Designing an antibody Fv against a Pedobacter ACT domain-containing protein

The target is an ACT domain-containing protein from Pedobacter, or possibly one domain of it. Its binding site lies mostly on strands.

Target sequence: MSRYITIISTIIESGSDTGLIALAAAGLQDISEWSIDLEDCDKVIRIVSAKDISNEFCEKLALFGIKASVMQIFDDRYHLM

Starting antibody: VH: QVQLVQSGAEVKKPGASVKVSCKASGYNFDSLVVHWVRQAPGQGLEWMGETFQLIYFSTYNEKFKGKATMTRDTSTSTAYMELSSLRSEDTAVYYCTITIVNSDDSVYWGQGTLVTVSS VL: DIVMTQTPLSLSVTPGQPASISCRSSQSLLSDNGNTYLEWYLQKPGQSPKLLIYKVSNRASGVPDRFSGSGSGTDFTLKISRVEAEDVGVYYCFQSTGTTSTFGQGTKLEIK

Here is the predicted structure of the unmutated complex.
């Protein structure tokens, strides 16, 4: 079983809420850890998961009106996928 | 060539904290995954966790969650590992080691930092 | 966590003779991308560890060709075709395929 490290940028225009991002993350069973850098201009999210959940996560954010794009996906040894 | 220089040896009392630094040079710090490895006297190597990029992302060995805090400062190209609530069994050499993203064989080790915890 | 078990834990070798160290993982180290992230390190007395072998069988730069790695899945081997005095130290296998990374317990190699 592999580890996926997914880096996602978000566009938090106004009133966007880390609670909604946390809810999206909680809805995916394969996520073991996640964090967000609110000080970064891209509001970058990092997700550690057992499977590639990048499409599913961005779709959940879209349902909440949060625009997001996948920046990078790394494998266990930090090779780009 | 990447070089890693760690802070000097520390002697601490039980219950104190210690913060070990690891300064990297010779490569773009944002492309470095920084790992921390512990080696107690006469014992083997133990992986503690890793950090990557400026953002608050660290992956910890479960044994060290709540005990170790790993951070980094890109402006000084320095990684930090802080241990809280020190006990005598925390006496060890602590290594920083780095890997370069998208590379298989670019592995570099710091010189190690001895932390001694005694009453 | 993936447990890495090395055998033997200690090895005494006459110079010029071969040596072999086994490493077994509790789970397959095959990643979804087809790579096996199994490494071997040597820690010489008083020094930091140094990478010998990456991805099972690839020698790191500067490592003599008397060192070779092999294996797949859960069973891996480091071989030294002719042991030299400079090979003394502790050998560790290391996996970085799992959620967390783990070292084997180490194998101490001595010259007899």
């Amino acid at each position: 079983m592999s580890r996926y490290i997914t880096i996602i940028s978000t566009i938090i225009e106004s009133g966007s809420d880390t609670g909604l991002i946390a809810l999206a993350a909680a809805g995916l069973q394969d996520i073991s850890e996640w964090s967000i850098d609110l000080e970064d201009c891209d509001k970058v999210i990092r997700i550690v998961s057992a499977k590639d959940i990048s499409n599913e996560f961005c779709e959940k954010l879209a349902l909440f009106g949060i625009k997001a794009s996948v920046m990078q996906i790394f494998d266990d040894r930090y090779h780009l996928m | 060539q990447v070089q890693l220089v760690q802070s000097g040896a520390e002697v601490k009392k039980p219950g104190a904290s210690v913060k070990v630094s690891c300064k990297a040079s010779g490569y773009n710090f944002d492309s470095l995954v920084v790992h921390w490895v512990r080696q107690a006297p006469g014992q083997g190597l133990e992986w503690m966790g890793e950090t990557f990029q400026l953002i608050y992302f660290s992956t910890y060995n479960e044994k060290f969650k709540g005990k170790a805090t790993m951070t980094r400062d890109t402006s000084t190209s320095t990684a930090y590992m802080e241990l809280s609530s020190l006990r005598s069994e925390d006496t060890a050499v602590y290594y920083c080691t780095i890997t370069i993203v998208n590379s298989d064989d670019s592995v570099y080790w710091g010189q190690g930092t001895l932390v001694t915890v005694s009453s | 966590d993936i447990v890495m078990t090395q055998t033997p834990l200690s090895l005494s070798v006459t110079p010029g003779q071969p040596a072999s160290i086994s490493c077994r993982s509790s789970q397959s180290l095959l990643s979804d991308n087809g790579n096996t992230y199994l490494e071997w390190y040597l820690q010489k007395p008083g020094q930091s560890p140094k990478l010998l072998i990456y991805k099972v069988s690839n020698r790191a730069s500067g490592v003599p060709d008397r060192f070779s790695g092999s294996g797949s899945g859960t069973d891996f081997t480091l071989k030294i075709s002719r042991v030299e005095a400079e090979d003394v130290g502790v050998y560790y296998c290391f996996q970085s395929t799992g959620t967390t990374s783990t070292f084997g317990q180490g194998t101490k190699l001595e010259i007899k």

The site brings together the target's N-terminus (M1 to I5), a strand carrying R46 and V48, and the stretch from F74 to L80. Antibody residues are marked VH or VL and numbered sequentially along each chain; unmarked residues belong to the target. All structures and outcomes here are computed predictions, not measurements. Each trial mutates the template, meaning the best design so far, and is compared with it.

1. What does VL Y37→G/T97→V/G98→D do in CDR-L1 and CDR-L3? Result: Predicted affinity is about level, and the template stays. Glycine removes the VL Y37 ring, which lies against D75, D76, R77 and H79 and hydrogen-bonds to D75. VL T97 and G98 only graze the target. The variant cannot be placed reliably, so contacts do not explain why losing the ring is tolerated.

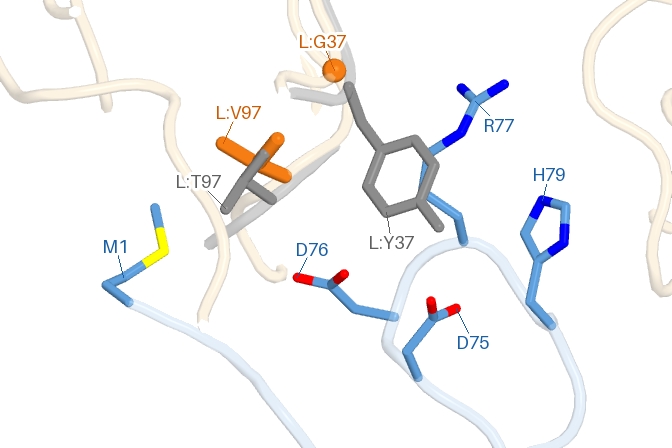
VL Y37→G/T97→V is shown near D75, D76, R77 and H79, with old side chains gray, new ones orange and target residues blue. Throughout, dashed lines are the polar contacts of just the one model drawn; the text follows the consensus of the predictions, so the two can differ.

2. How does VH I55→R with VL D32→L fare? Result: It ranks about the same and is not kept. Arginine puts a charge where VH I55 rests on D37 and V44, while leucine cannot make the side-chain hydrogen bonds of VL D32 to S2 and Y4. Where the new residues settle is uncertain.

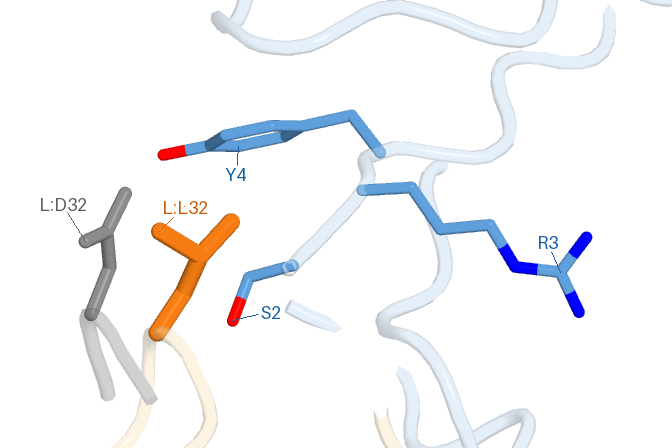
VL D32→L is shown beside S2, R3 and Y4.

3. What follows from VH F52→W/D104→Q in CDR-H2 and CDR-H3? Result: A predicted loss. In the template, VH F52 sits against F74 and Y78, and VH D104 hydrogen-bonds to H79. The larger ring may crowd its neighbours, or the neutral amide may suit histidine less, but there is no dependable structure to settle this.

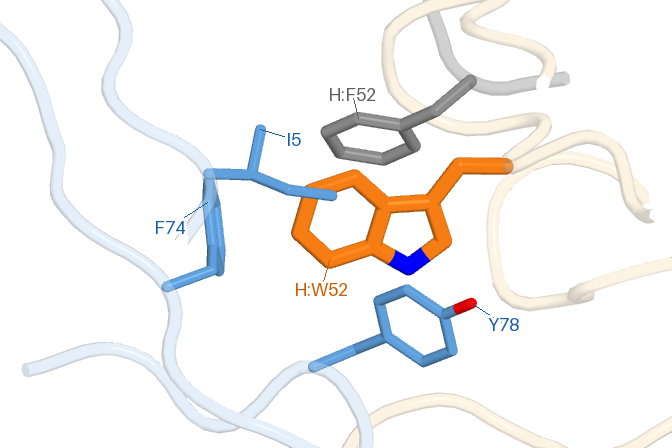
VH F52→W is shown with I5, F74 and Y78.

4. What about VH I55→P/F57→I/S103→R, in the same loops? Result: The predicted effect is neutral, leaving the template as it is. VH P55 meets R46, with a backbone hydrogen bond, instead of D37 and V44. VH I57 keeps the phenylalanine's contact with R46 and adds the nonpolar I5 and V48, suggesting that this patch also accepts an aliphatic side chain. VH R103 only brushes H79.

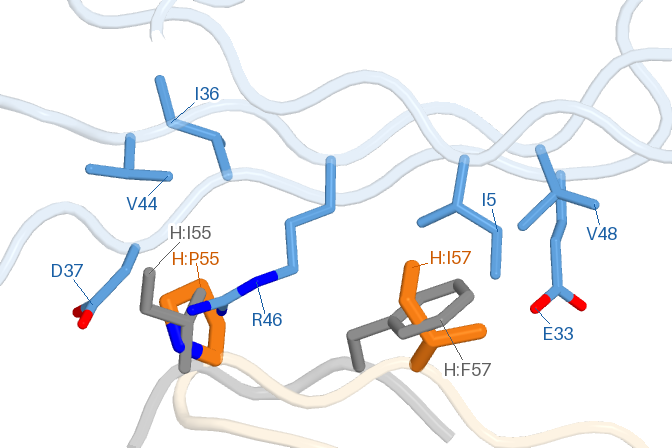
VH I55→P/F57→I is shown among I5, D37, V44, R46 and V48.

5. What happens with VH Q53→Y and VL D32→I/E39→L? Result: Predicted affinity falls. VH Q53 hardly reaches Q72, but the VL mutations remove acids that hydrogen-bond to S2 and Y4 (VL D32) and form a salt bridge with R77 (VL E39). Since trial 2 tolerates a similar mutation at VL 32, the salt bridge is a plausible cause, though the variant's binding geometry is unresolved.

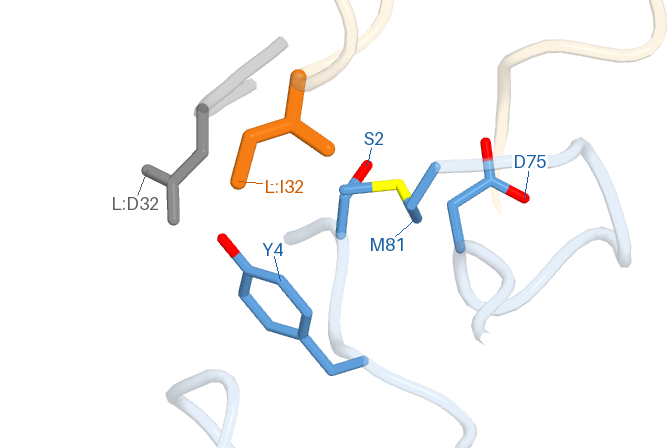
VL D32→I is shown near S2, Y4 and D75.

6. How does VH S58→E with VL Y37→W compare? Result: The ranking hardly moves, and neither mutation is kept. VL W37 still covers D76, R77 and H79 but lacks tyrosine's hydrogen bond to D75, and VH E58 finds no lasting partner. Elsewhere, new hydrogen bonds to R3 may offset losses such as the backbone bond between VH N102 and Y78.

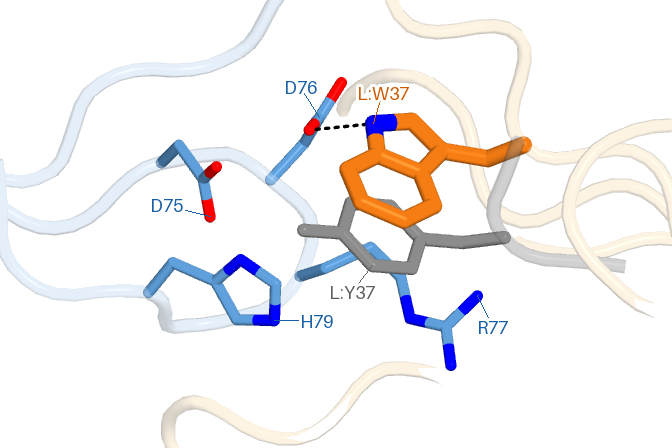
VL Y37→W is shown against D75, D76, R77 and H79.

7. What is the effect of VH E50→G/D104→G/V107→I? Result: The variant is less likely to bind, by the model. The glycines remove the side chains that link VH E50 to R3 and Y78 and VH D104 to H79, and they may also loosen the loops. VH V107 only skims R77. With no trustworthy placement of the variant, the causes cannot be separated.

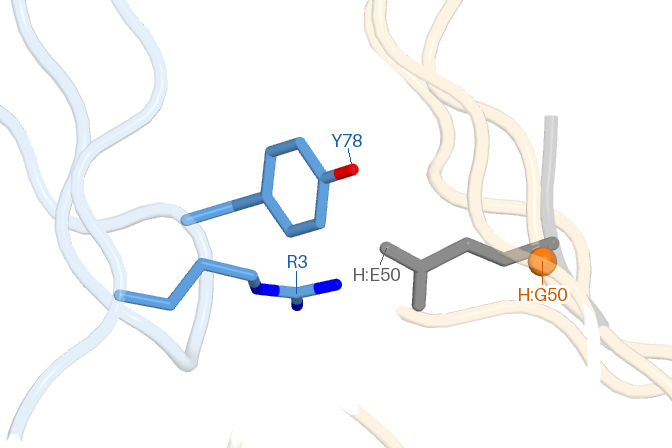
VH E50→G is shown near R3 and Y78, with the variant laid onto the template's pose.

8. What comes of VH N28→D in CDR-H1 with VL T99→F in CDR-L3? Result: A large predicted gain, and this becomes the template. VL T99 offers a backbone hydrogen bond to R3, whereas phenylalanine lies against M1, R3 and V48. Covering their nonpolar portions probably drives the gain, since VH 28 has no stable contact before or after. The gain comes despite lost hydrogen bonds from VL S31 to S2 and VL Y37 to D75.

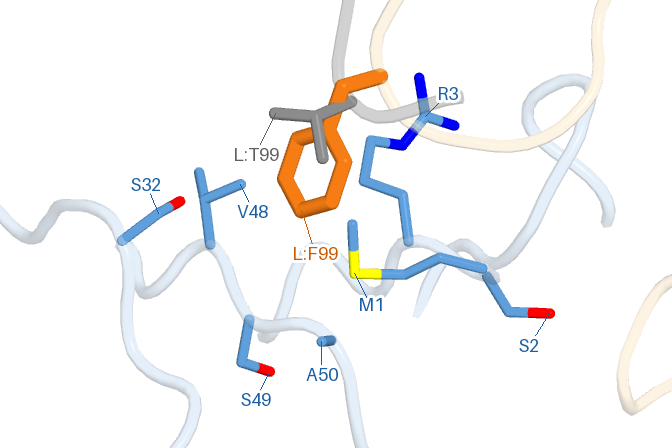
VL T99→F is shown with M1, R3, V48 and neighbouring residues.

9. Where does VH F52→L/Y56→D with VL Y37→W land? Result: It ranks lower. VH L52 still meets F74 and Y78, VH 56 remains at the fringe of R46, and VL W37 adds H79 to the contacts with D76 and R77. These local changes do not explain the loss, although VH V101 parting from F74 and Y78 may contribute.

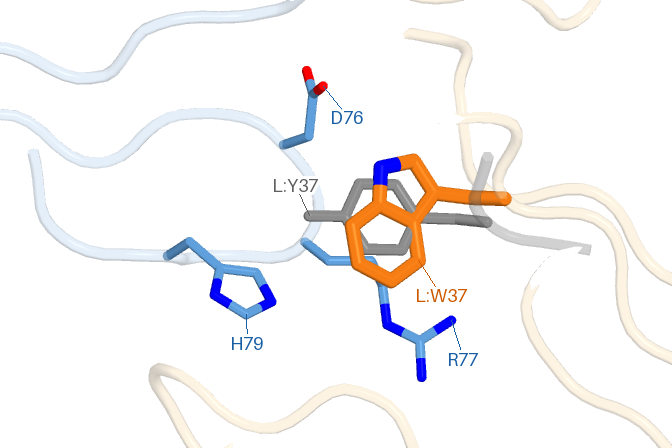
VL Y37→W is shown beside D76, R77 and H79.

10. What does VH F52→L with VL F99→W/T100→S bring? Result: Predicted affinity rises, and all three mutations enter the template. VL W99 keeps R3 and V48, extends over S2, S32, S49 and A50, and hydrogen-bonds to the backbone of M1 and S2. Its broader ring and indole NH, which phenylalanine lacks, are the likeliest explanation, though the mutation is not tested alone. VH L52 retains F74 and Y78, and VL S100 makes no persistent contact. Meanwhile, R3 loses its salt bridge with VH E50 and gains a hydrogen bond with VH T59.

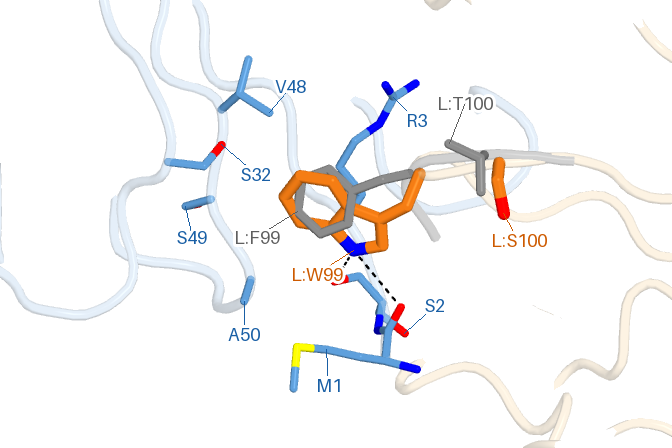
VL F99→W/T100→S is shown with M1, S2, R3, S32, V48, S49 and A50.

11. How does the model treat VH S103→D with VL W99→F? Result: The predicted effect is negative. Phenylalanine touches M1, R3, V48 and A50 but gives up the hydrogen bonds to the target's backbone, which supports a preference for tryptophan. VH D103 loses a glancing contact with R77 and could share the blame, as the adjacent VH N102 loses its hydrogen bonds to Y78 and H79.

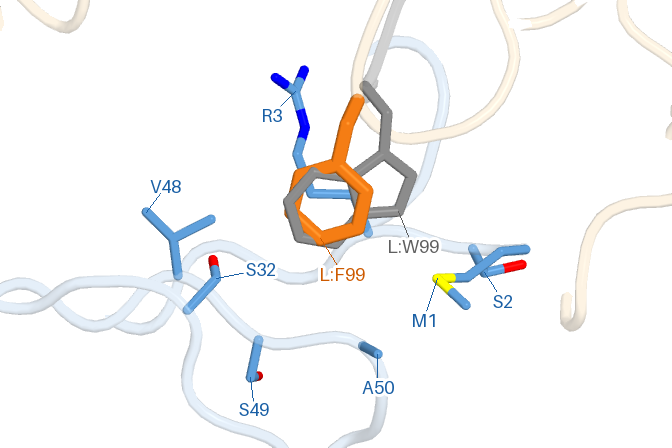
VL W99→F is shown near M1, S2, R3, V48 and A50.

12. What about VH L52→K/D104→S with VL S31→I? Result: Predicted affinity falls sharply. Lysine brings a charge where leucine lies against the F74 and Y78 rings. Serine shortens the VH side chain that bonds to H79, and isoleucine removes the VL hydroxyl that bonds to S2 and D76. Any of these could matter, and the modelled complex is too uncertain to say which.

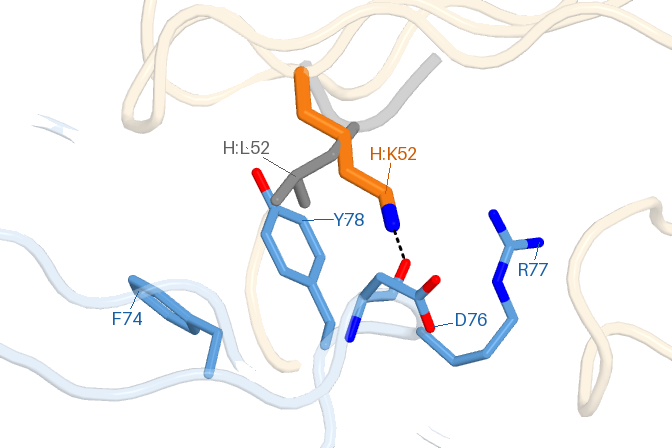
VH L52→K is shown with F74, D76, R77 and Y78.

13. What does VH E50→W/T59→Q do in CDR-H2? Result: The design ranks far lower. In the template, VH E50 rests on Y78 and hydrogen-bonds to it, while VH T59 bonds to R3. Larger replacements may not fit this polar arrangement, but no reliable structure emerges to confirm that.

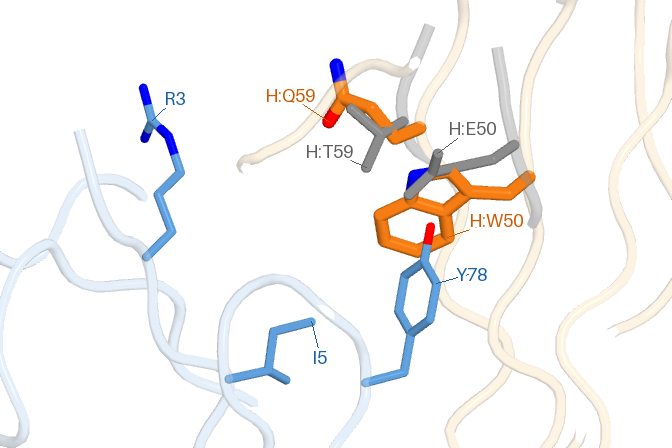
VH E50→W/T59→Q is shown near R3, I5 and Y78.

14. How does VL Y37→W/W99→S turn out? Result: A large predicted loss. VL W37 touches the same residues as the tyrosine, but VL S99 trades tryptophan's broad footprint for a faint contact with R3. That uncovered surface is the more likely cause, although VL W37 also appears in the lower-ranked trial 9.

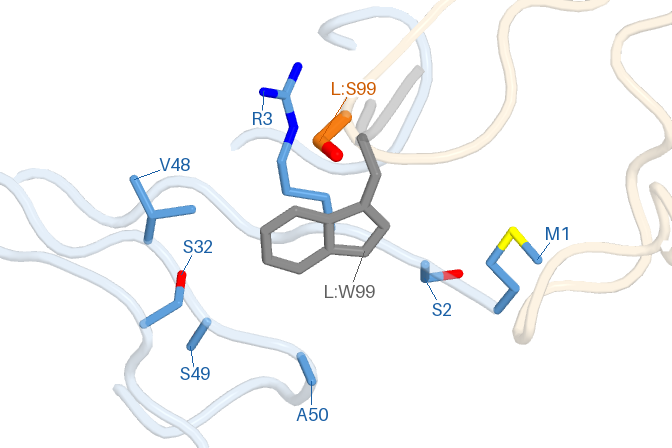
VL W99→S is shown with M1, S2, R3 and V48.

15. What happens with VH S31→L and VL S31→R/W99→G? Result: By the model, this variant is far less likely to bind. VH 31 holds no steady contact in either form. VL R31 forms a salt bridge with D76 and a hydrogen bond to the M1 backbone, while VL G99 scarcely reaches R3. The new polar contacts apparently cannot replace the missing ring.

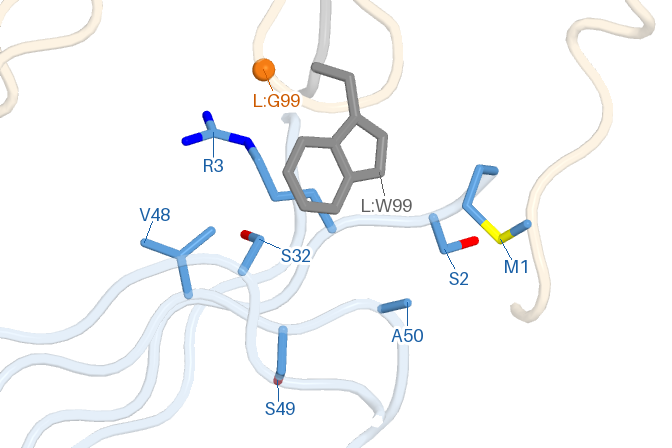
VL W99→G is shown among R3, S32, V48, S49 and A50.

The best design overall comes from trial 10 and carries VH N28→D/F52→L and VL T99→W/T100→S. It ranks far higher than the start, and its interface is predicted with moderate confidence.

Final antibody: VH: QVQLVQSGAEVKKPGASVKVSCKASGYDFDSLVVHWVRQAPGQGLEWMGETLQLIYFSTYNEKFKGKATMTRDTSTSTAYMELSSLRSEDTAVYYCTITIVNSDDSVYWGQGTLVTVSS VL: DIVMTQTPLSLSVTPGQPASISCRSSQSLLSDNGNTYLEWYLQKPGQSPKLLIYKVSNRASGVPDRFSGSGSGTDFTLKISRVEAEDVGVYYCFQSTGWSSTFGQGTKLEIK

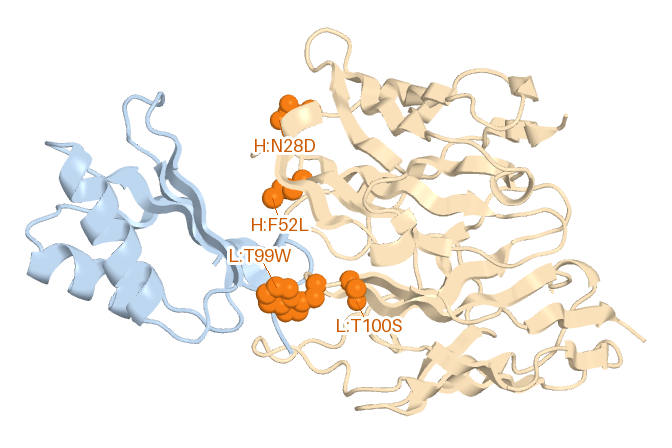
The whole final complex is shown with the target pale blue, the antibody pale orange and side chains that differ from the start as orange spheres.

What does this target want from a binder? The predictions chiefly favor a large aromatic residue at VL 99, preferably tryptophan, which covers the surface around R3 and V48 and bonds to the N-terminal backbone. They also favor leucine or phenylalanine at VH 52 against F74 and Y78, and accept a hydrophobic side chain at VH 57. The best design keeps VL Y37 over D76, R77 and H79, though the need for that ring is unclear.

Around these, the predictions favor keeping the polar partners: VH E50 for Y78, VH T59 for R3, VH N102 and D104 for H79, VL S31 for S2 and D76, and VL E39 for R77. They argue against small residues at VL 99 and, more tentatively, against lysine or tryptophan at VH 52 and against replacing VH E50, VH D104 or VL E39. Every trial combines mutations, so each preference remains an inference.